The target was the pentacotripeptide-repeat region of a PRORP domain-containing protein from wheat, Triticum aestivum.

Target sequence: MFCEADRLFSEMVERGLEPNEVTYPILIHSLSKRGMMEDELHMFDGMREKGVKVTVYPYNSLINGCYKHDDLDRAMGFLDEMAEIGVTLNVASYCPVPWNSIERWMRRVAKWT

Starting antibody Fv, numbered sequentially along each chain: VH: EVQLLESGGGLVQPGGSLRLSCAASGFSLRYHPMSWVRQAPGKGLEWVSAIEQLGLNTYYADSVKGRFTISRDNSKNTLYLQMNSLRDEDTAVYYCAKIMNRNGSYSLDDWGQGTLVTVSS VL: DIQMTQSPSSLSASVGDRVTITCQASQDIEDELNWYQQRPGKAPKLLIFEASRLQTGVPSRFSGSGSGTDFTFTISSLQPEDIATYYCQQSESLPWTFGQGTKLEIK

A model of the two together, with the target as the first chain:
Amino acid sequence: MFCEADRLFSEMVERGLEPNEVTYPILIHSLSKRGMMEDELHMFDGMREKGVKVTVYPYNSLINGCYKHDDLDRAMGFLDEMAEIGVTLNVASYCPVPWNSIERWMRRVAKWT
Amino acid sequence: EVQLLESGGGLVQPGGSLRLSCAASGFSLRYHPMSWVRQAPGKGLEWVSAIEQLGLNTYYADSVKGRFTISRDNSKNTLYLQMNSLRDEDTAVYYCAKIMNRNGSYSLDDWGQGTLVTVSS
Amino acid sequence: DIQMTQSPSSLSASVGDRVTITCQASQDIEDELNWYQQRPGKAPKLLIFEASRLQTGVPSRFSGSGSGTDFTFTISSLQPEDIATYYCQQSESLPWTFGQGTKLEIK
């Protein structure tokens, strides 16, 4: 399941560290570098559930991870989610995504709204 | 294996209410927008509603706007459709479907088996 | 709203035949067109997305082409399991709309 994500979170709390906009990205990045995609997603969802401010950086990590695993549907889904909550893309957001896919997505998001 | 299973359909009188559920298994609803599509007996497909991944934005066909409410509970991996003020023309099989986003193009790539709603006096 | 018109409404063909179904949009939808197969008593199944892209696991005898307002769906060699109703659907803008369907039978 999400054993490593849960372990890292529990260790953080046991050491007295607050789960916040600084600590969550550190844990998410650690899981991302280790290729632990499902644990990374679980940690990210925990961050959102606690109401921690979400920036572009966790999303960029997730998008890159999705593309490395050829999970294009989920990668594009994170772009949609960023638009849903108003997080602005940067250059790193679309580095792993083909430019024509980004252009198409921008037009579609505008038409949904 | 990806599966979507609708439930909650049945016979109801005009003006009545029903709540449809769609339970997902084999994947997480959390990462995908979802849709309801209906099909009246012997007729074609009609898009009904859509909801984004976090449930912050919802969309409705004009024929159901104000009467139907789409919602999701990502922790239960379940999609819902609350149907109020039902009319005879709402009689249909209701499908839930996963919205696929491939290269910025949207489609409905996984469908449930459907649940029948019959609105009759 | 964008209206989608399919032709023909029904057709009958023999196993091995090449089958062609057309779909016309009431306005330019670029390549935002999907094709679905619905076997009798079953849920629809996505076959083609983005006008011409084959969905994973769909046999290569199915294909799609077109852009703008005129689209074509083809079965290169009809098989018995292809008995179904076929729908086009635009995903260019909400509300998403379907064609009225084409019922395909084997004679």

Every structure and outcome here reflects how a prediction model saw the interface, and none was measured in a laboratory.

If the binder carried heavy D109F and light S91G, its affinity was predicted to hold steady. Heavy D109 had sat near target D73, acid beside acid, and phenylalanine removed that repulsion without making a lasting contact. However, heavy K98 lost its salt bridge to target D73, so the effects may have cancelled. Light G91 gave up only a faint contact with target R108. The starting design remained the parent.

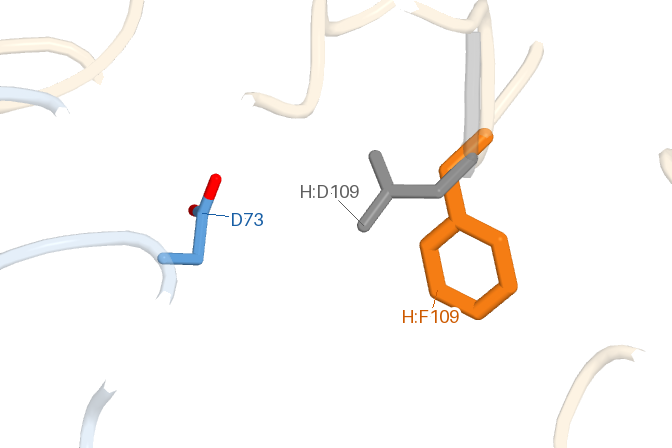
Heavy D109F near target D73, with the old side chain gray, the new one orange and target residues blue. Dashes in these pictures mark polar contacts in a single prediction; the text counts only contacts that most of the models share.

The binder with heavy Q53R, L56I and N103S and light E30Y was predicted to outbind the parent. In CDR-H2, heavy R53 kept the hydrogen bond to the backbone of target G77, lay along target G77 and F78, and formed a salt bridge with target E81. A long, positive side chain plausibly suited this acidic helix. Heavy I56 held target E84 as leucine had, while heavy S103 added a backbone hydrogen bond to target S101. Light Y30 traded salt bridges with target R107 and R108 for packing against R107. No single change could be credited, and all four entered the new parent.

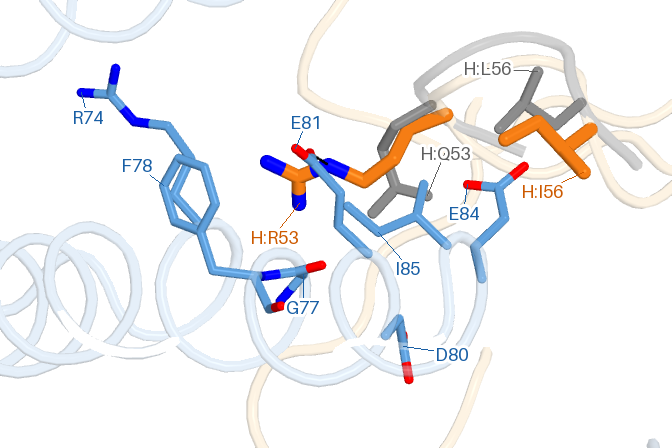
Heavy Q53R and L56I beside target G77, F78, E81 and E84.

The next mutant, heavy E52L with light E92D, bound more strongly than the parent in the prediction. Heavy E52 had pressed a negative charge against target E84. Leucine kept the contact without the charge and also reached target W112, which probably made it the more comfortable neighbor. In CDR-L3, the shorter light D92 preserved the salt bridge to target K111 and added a backbone hydrogen bond to it. Both changes were carried forward.

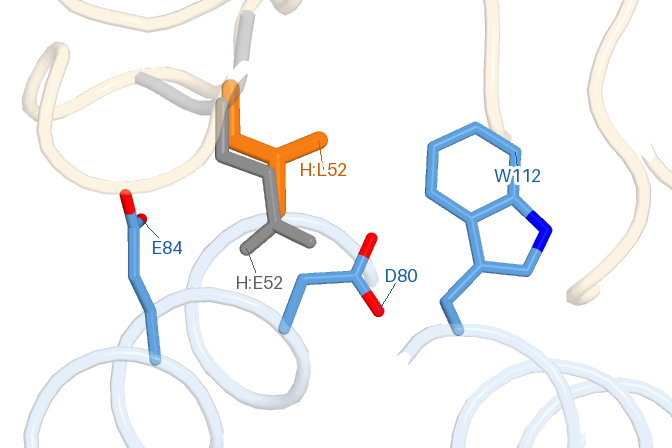
Heavy E52L with target D80, E84 and W112.

A mutant with heavy L52R and R53G and light Y30E and S93D was built from this parent, and was modelled as neither stronger nor weaker. Heavy R52 gained a salt bridge to target D80, while heavy G53 surrendered the arginine's contacts with target G77, F78 and E81 and made a backbone hydrogen bond to target E84. One arginine may have compensated for the other. Light E30 paired with target R107, and light D93 settled against target K111. The parent was kept.

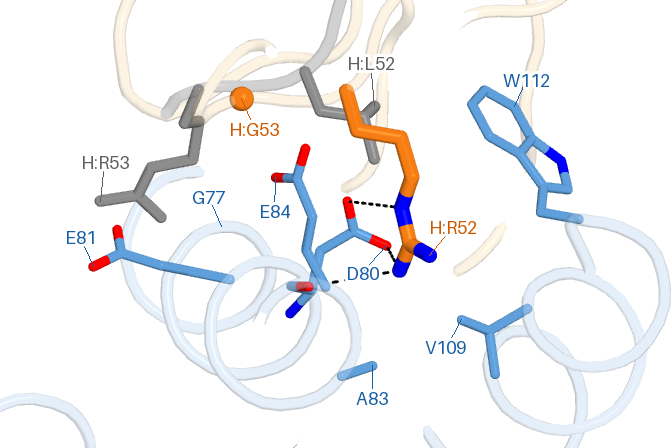
Heavy L52R and R53G among target G77, D80, E81, E84 and W112.

Following heavy H32Y and light W96L, predicted affinity increased relative to the parent. In CDR-H1, heavy H32 had hydrogen-bonded to target D73, whereas tyrosine rested against it. Light L96 maintained contact with target W112 using a smaller side chain. Nearby, heavy Y31 gained contact with target E38, and heavy R102 closed in on target D73, although heavy N101 let go of target M76 and D80. The benefit may have come from this resettling of neighbors. The mutant became the parent.

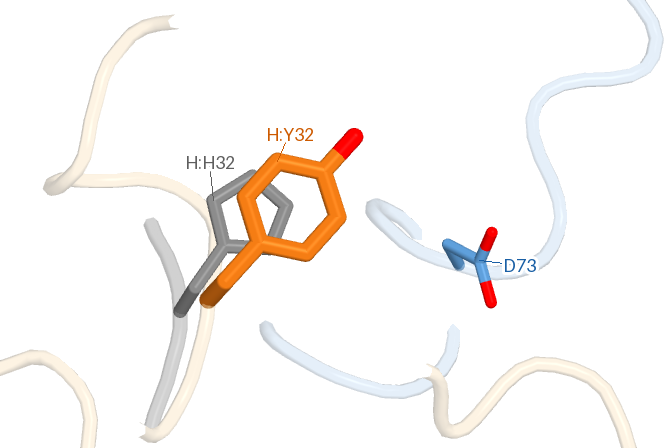
Heavy H32Y beside target D73.

When the binder carried heavy L52E, R53Q and I56L and light D92E, its affinity was predicted to fall. All four restored starting residues. Heavy E52 again set its charge beside target E84, and heavy Q53 lacked the salt bridge to target E81, so poorer charge matching was a likely cause. Heavy L56 behaved like isoleucine, while light E92 shifted from target K111 and W112 to R107. None was retained.

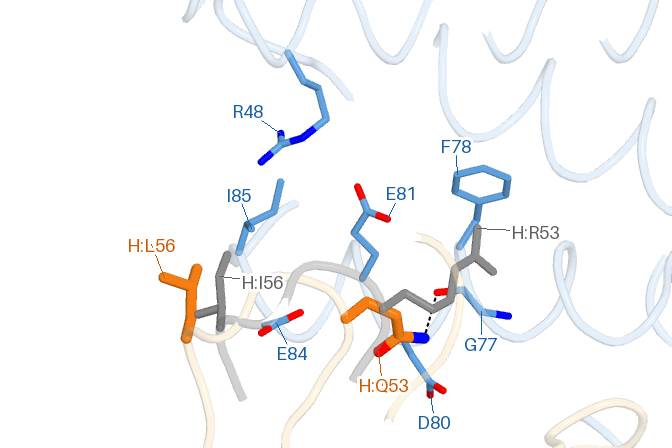
Heavy R53Q and I56L near target G77, F78, E81 and E84.

The binder with heavy Y59F and M100D and light Y30R and E32T underperformed the parent in the model. Heavy D100 brought an acid close to target D73, and light R30 put a positive charge against target R107. Light T32 lost the glutamate's salt bridge to target R107 and only grazed R104. Heavy F59 still met target W112, so the charge changes seemed the likelier culprits. The parent stood.

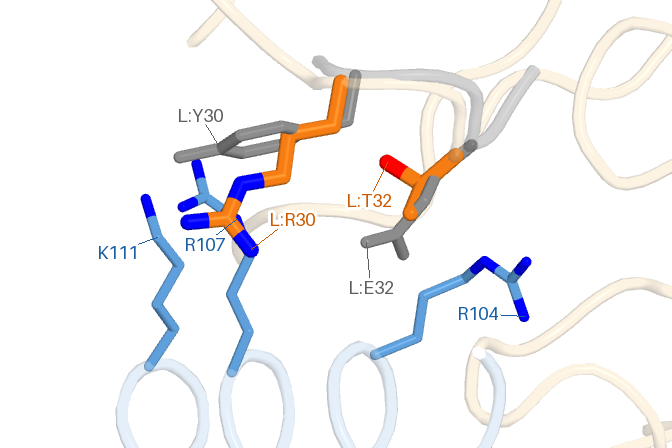
Light Y30R and E32T with target R104, R107 and K111.

Tested together, light Y30V and S91R were predicted to bind as strongly as the parent. Light V30 lost contact with target R107, and light R91 placed a positive charge near target R104. Both looked unfavorable, but light E32 gained a salt bridge to target R104 and heavy N101 a hydrogen bond to target D80, perhaps making up the difference. Neither change was adopted.

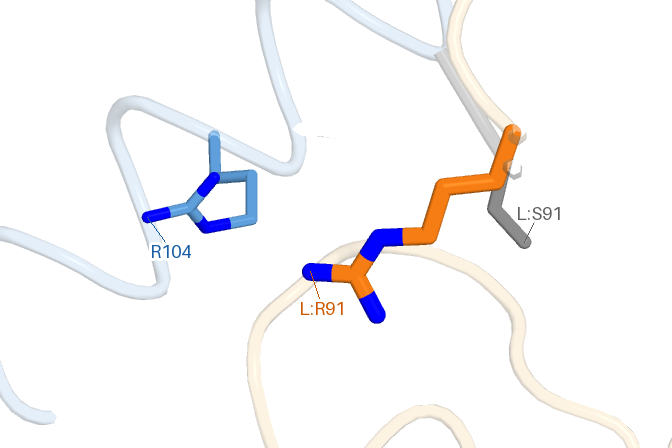
Light S91R near target R104.

The mutant built with heavy R30N and light D92E was the weaker binder by prediction. Heavy R30 had leaned on target L41 and formed salt bridges with target D45 and E81. Asparagine, shorter and neutral, managed only a hydrogen bond to D45. Light E92 reproduced the aspartate's contacts with target K111 and W112, which pointed toward the lost arginine without proving it responsible. The parent was unchanged.

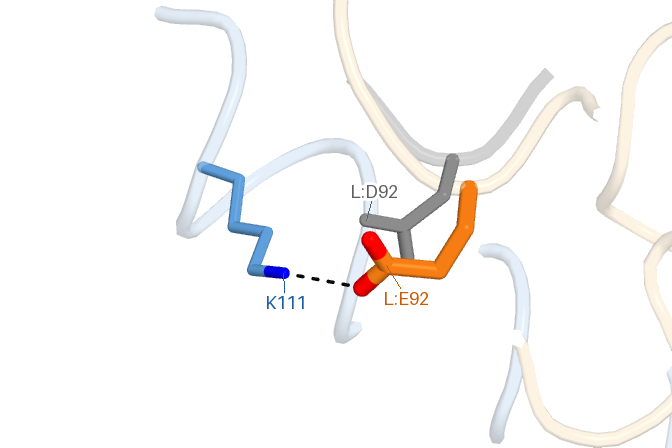
Light D92E beside target K111.

With heavy N57S and Y106G, computed affinity decreased from that of the parent. Heavy S57 engaged target E84 just as asparagine had. In CDR-H3, however, heavy Y106 had hydrogen-bonded to target D80 and R108 while lying against R108 and W112, and glycine barely reached W112. Losing a ring that supplied both packing and a polar tip probably explained the decline. The mutant was set aside.

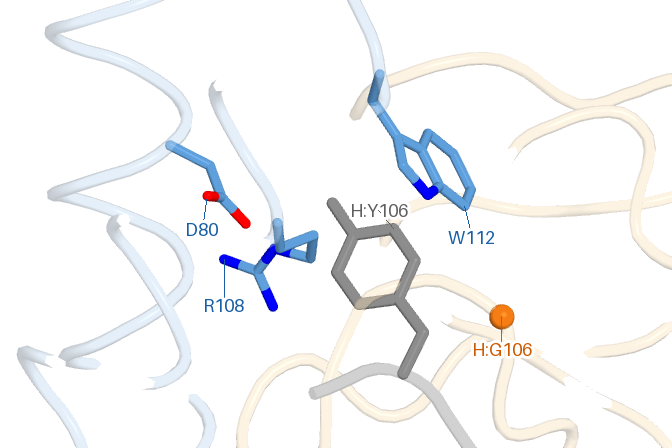
Heavy Y106G with target D80, R108 and W112.

If the binder carried heavy L52R and light Y30E, its affinity was expected to drop. Heavy R52 formed a salt bridge with target D80, and light E30 with target R107, but heavy Y32 and N101 lost contacts with target D73. The same pair had appeared in a neutral mutant, on an earlier parent and alongside heavy R53G and light S93D. Adjacent arginines at heavy 52 and 53 may have been awkward here, though the contacts did not settle the cause. The parent was retained.

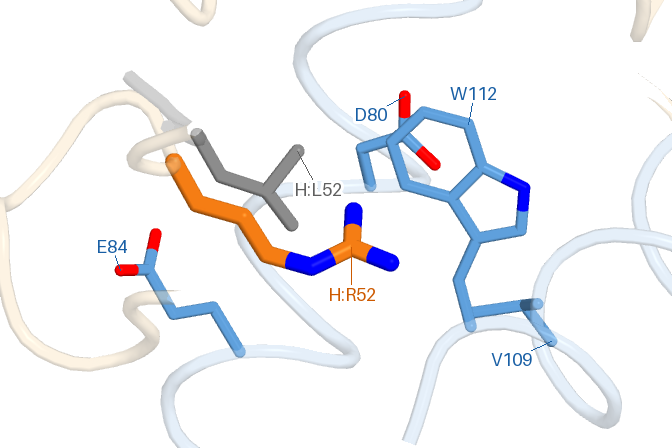
Heavy L52R among target D80, E84 and W112.

The binder with heavy R30Q, I56Y, N57I and S103T was predicted to fall short of the parent. Heavy Q30 made no stable contact, abandoning target L41, D45 and E81, and heavy Y31 slipped away from target E38 and L41. Heavy Y56, I57 and T103 all preserved their backbone hydrogen bonds, with the tyrosine also touching target I85. Suspicion again fell on the missing arginine, and these changes were dropped.

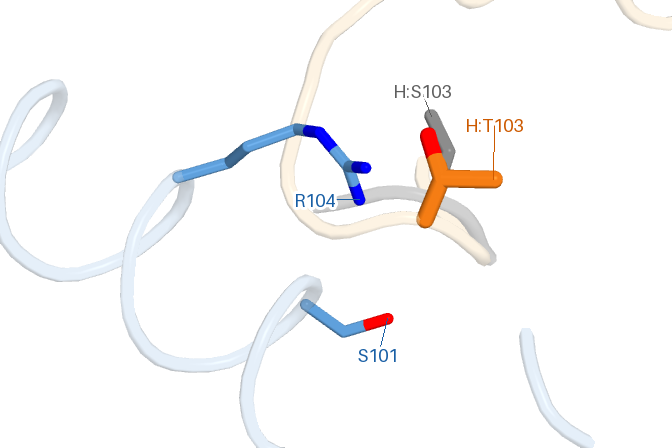
Heavy S103T near target S101 and R104.

A mutant combining heavy R102Y and light Y30V bound more weakly than the parent in the model. Heavy R102 had lain against target L72 and D73, with a salt bridge to D73 and backbone hydrogen bonds to D73 and S101. Tyrosine kept only the L72 contact, and neighboring heavy S103 lost its backbone bonds too. Light V30 still touched target R107 and had been tolerated earlier, so disruption of CDR-H3 was the more plausible cause. The parent stayed.

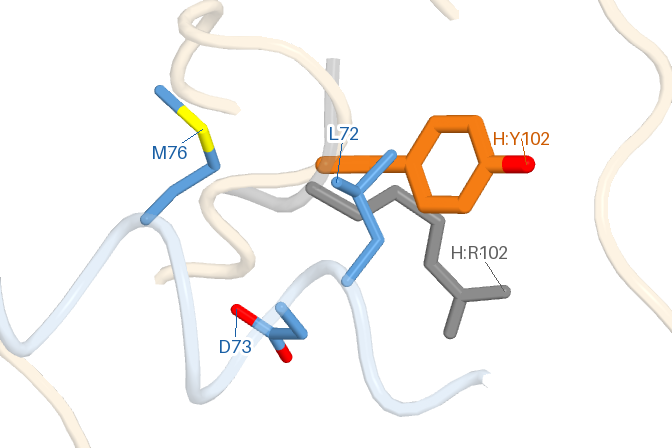
Heavy R102Y with target L72, D73 and M76.

Built with heavy Y31F, I56L and Y106R and light S91A, the next mutant was predicted to be a far weaker binder. Lacking a hydroxyl, heavy F31 lost the hydrogen bond to target E38, though it still met target L41 and R74. Heavy R106 formed a salt bridge with target D80 but crowded the positive target R108, a site probably better served by neutral tyrosine. Heavy L56 and light A91 left their contacts unchanged. The large loss could not be assigned to one change, and none was kept.

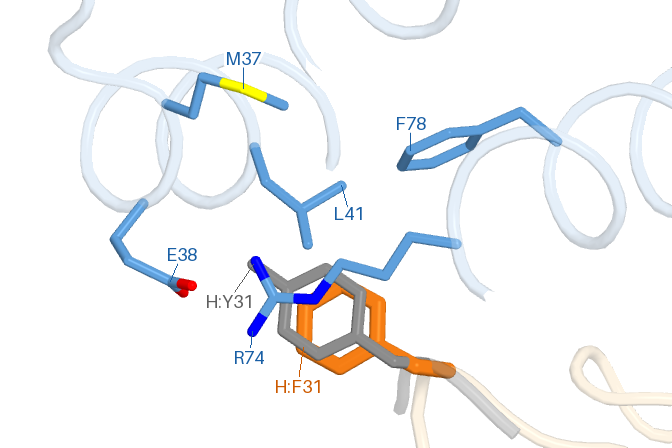
Heavy Y31F among target E38, L41, R74 and F78.

After heavy S103A and light L94I, predicted affinity was maintained at about the parent's level. Heavy A103 kept the hydrogen bonds to target S101 and R104, which came from its backbone and needed no hydroxyl. Light I94 met target W112 as leucine had. The parent was not replaced.

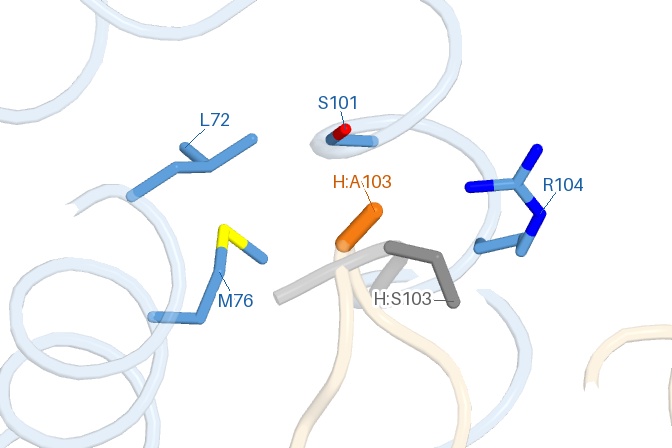
Heavy S103A near target S101 and R104.

The best design therefore carried heavy H32Y, E52L, Q53R, L56I and N103S and light E30Y, E92D and W96L. It was predicted to bind far better than the start, with moderate confidence in the modelled interface.

Final sequence: VH: EVQLLESGGGLVQPGGSLRLSCAASGFSLRYYPMSWVRQAPGKGLEWVSAILRLGINTYYADSVKGRFTISRDNSKNTLYLQMNSLRDEDTAVYYCAKIMNRSGSYSLDDWGQGTLVTVSS VL: DIQMTQSPSSLSASVGDRVTITCQASQDIYDELNWYQQRPGKAPKLLIFEASRLQTGVPSRFSGSGSGTDFTFTISSLQPEDIATYYCQQSDSLPLTFGQGTKLEIK

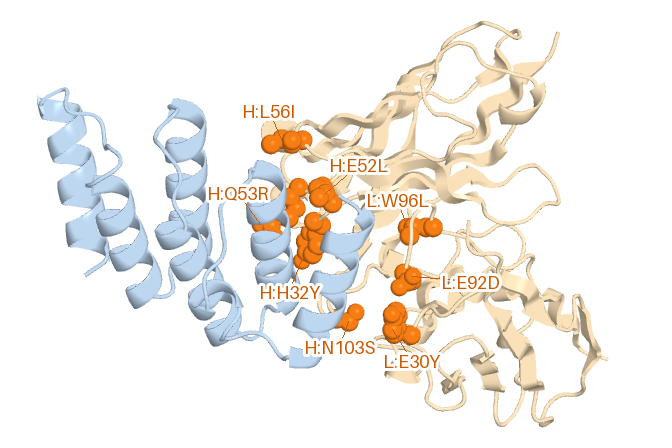
The whole final complex, with the target pale blue, the binder pale orange and side chains that differ from the start as orange spheres.

Overall, the predictions favored a binder that matched the target's acidic and basic patches, although most changes were judged only in groups. On the acidic side, they favored arginine at heavy 30 for target D45 and E81, at heavy 102 for target D73 and, less strictly, at heavy 53 for target E81. On the basic side, they favored acids at light 31, 32, 50 and 92, facing target R104, R107 and K111. Tyrosines suited heavy 31 and 106, where ring and hydroxyl both found partners, and the best design also had one at heavy 32. Leucine suited heavy 52 beside target E84, and aliphatic residues at light 94 and 96 served target W112. Heavy 56, 57 and 103 kept their backbone bonds with varied side chains.

The predictions argued against acids at heavy 52 or 100, arginine at light 30 or heavy 106, and removing heavy R30, R102 or Y106. An added salt bridge was not enough when neighboring contacts suffered.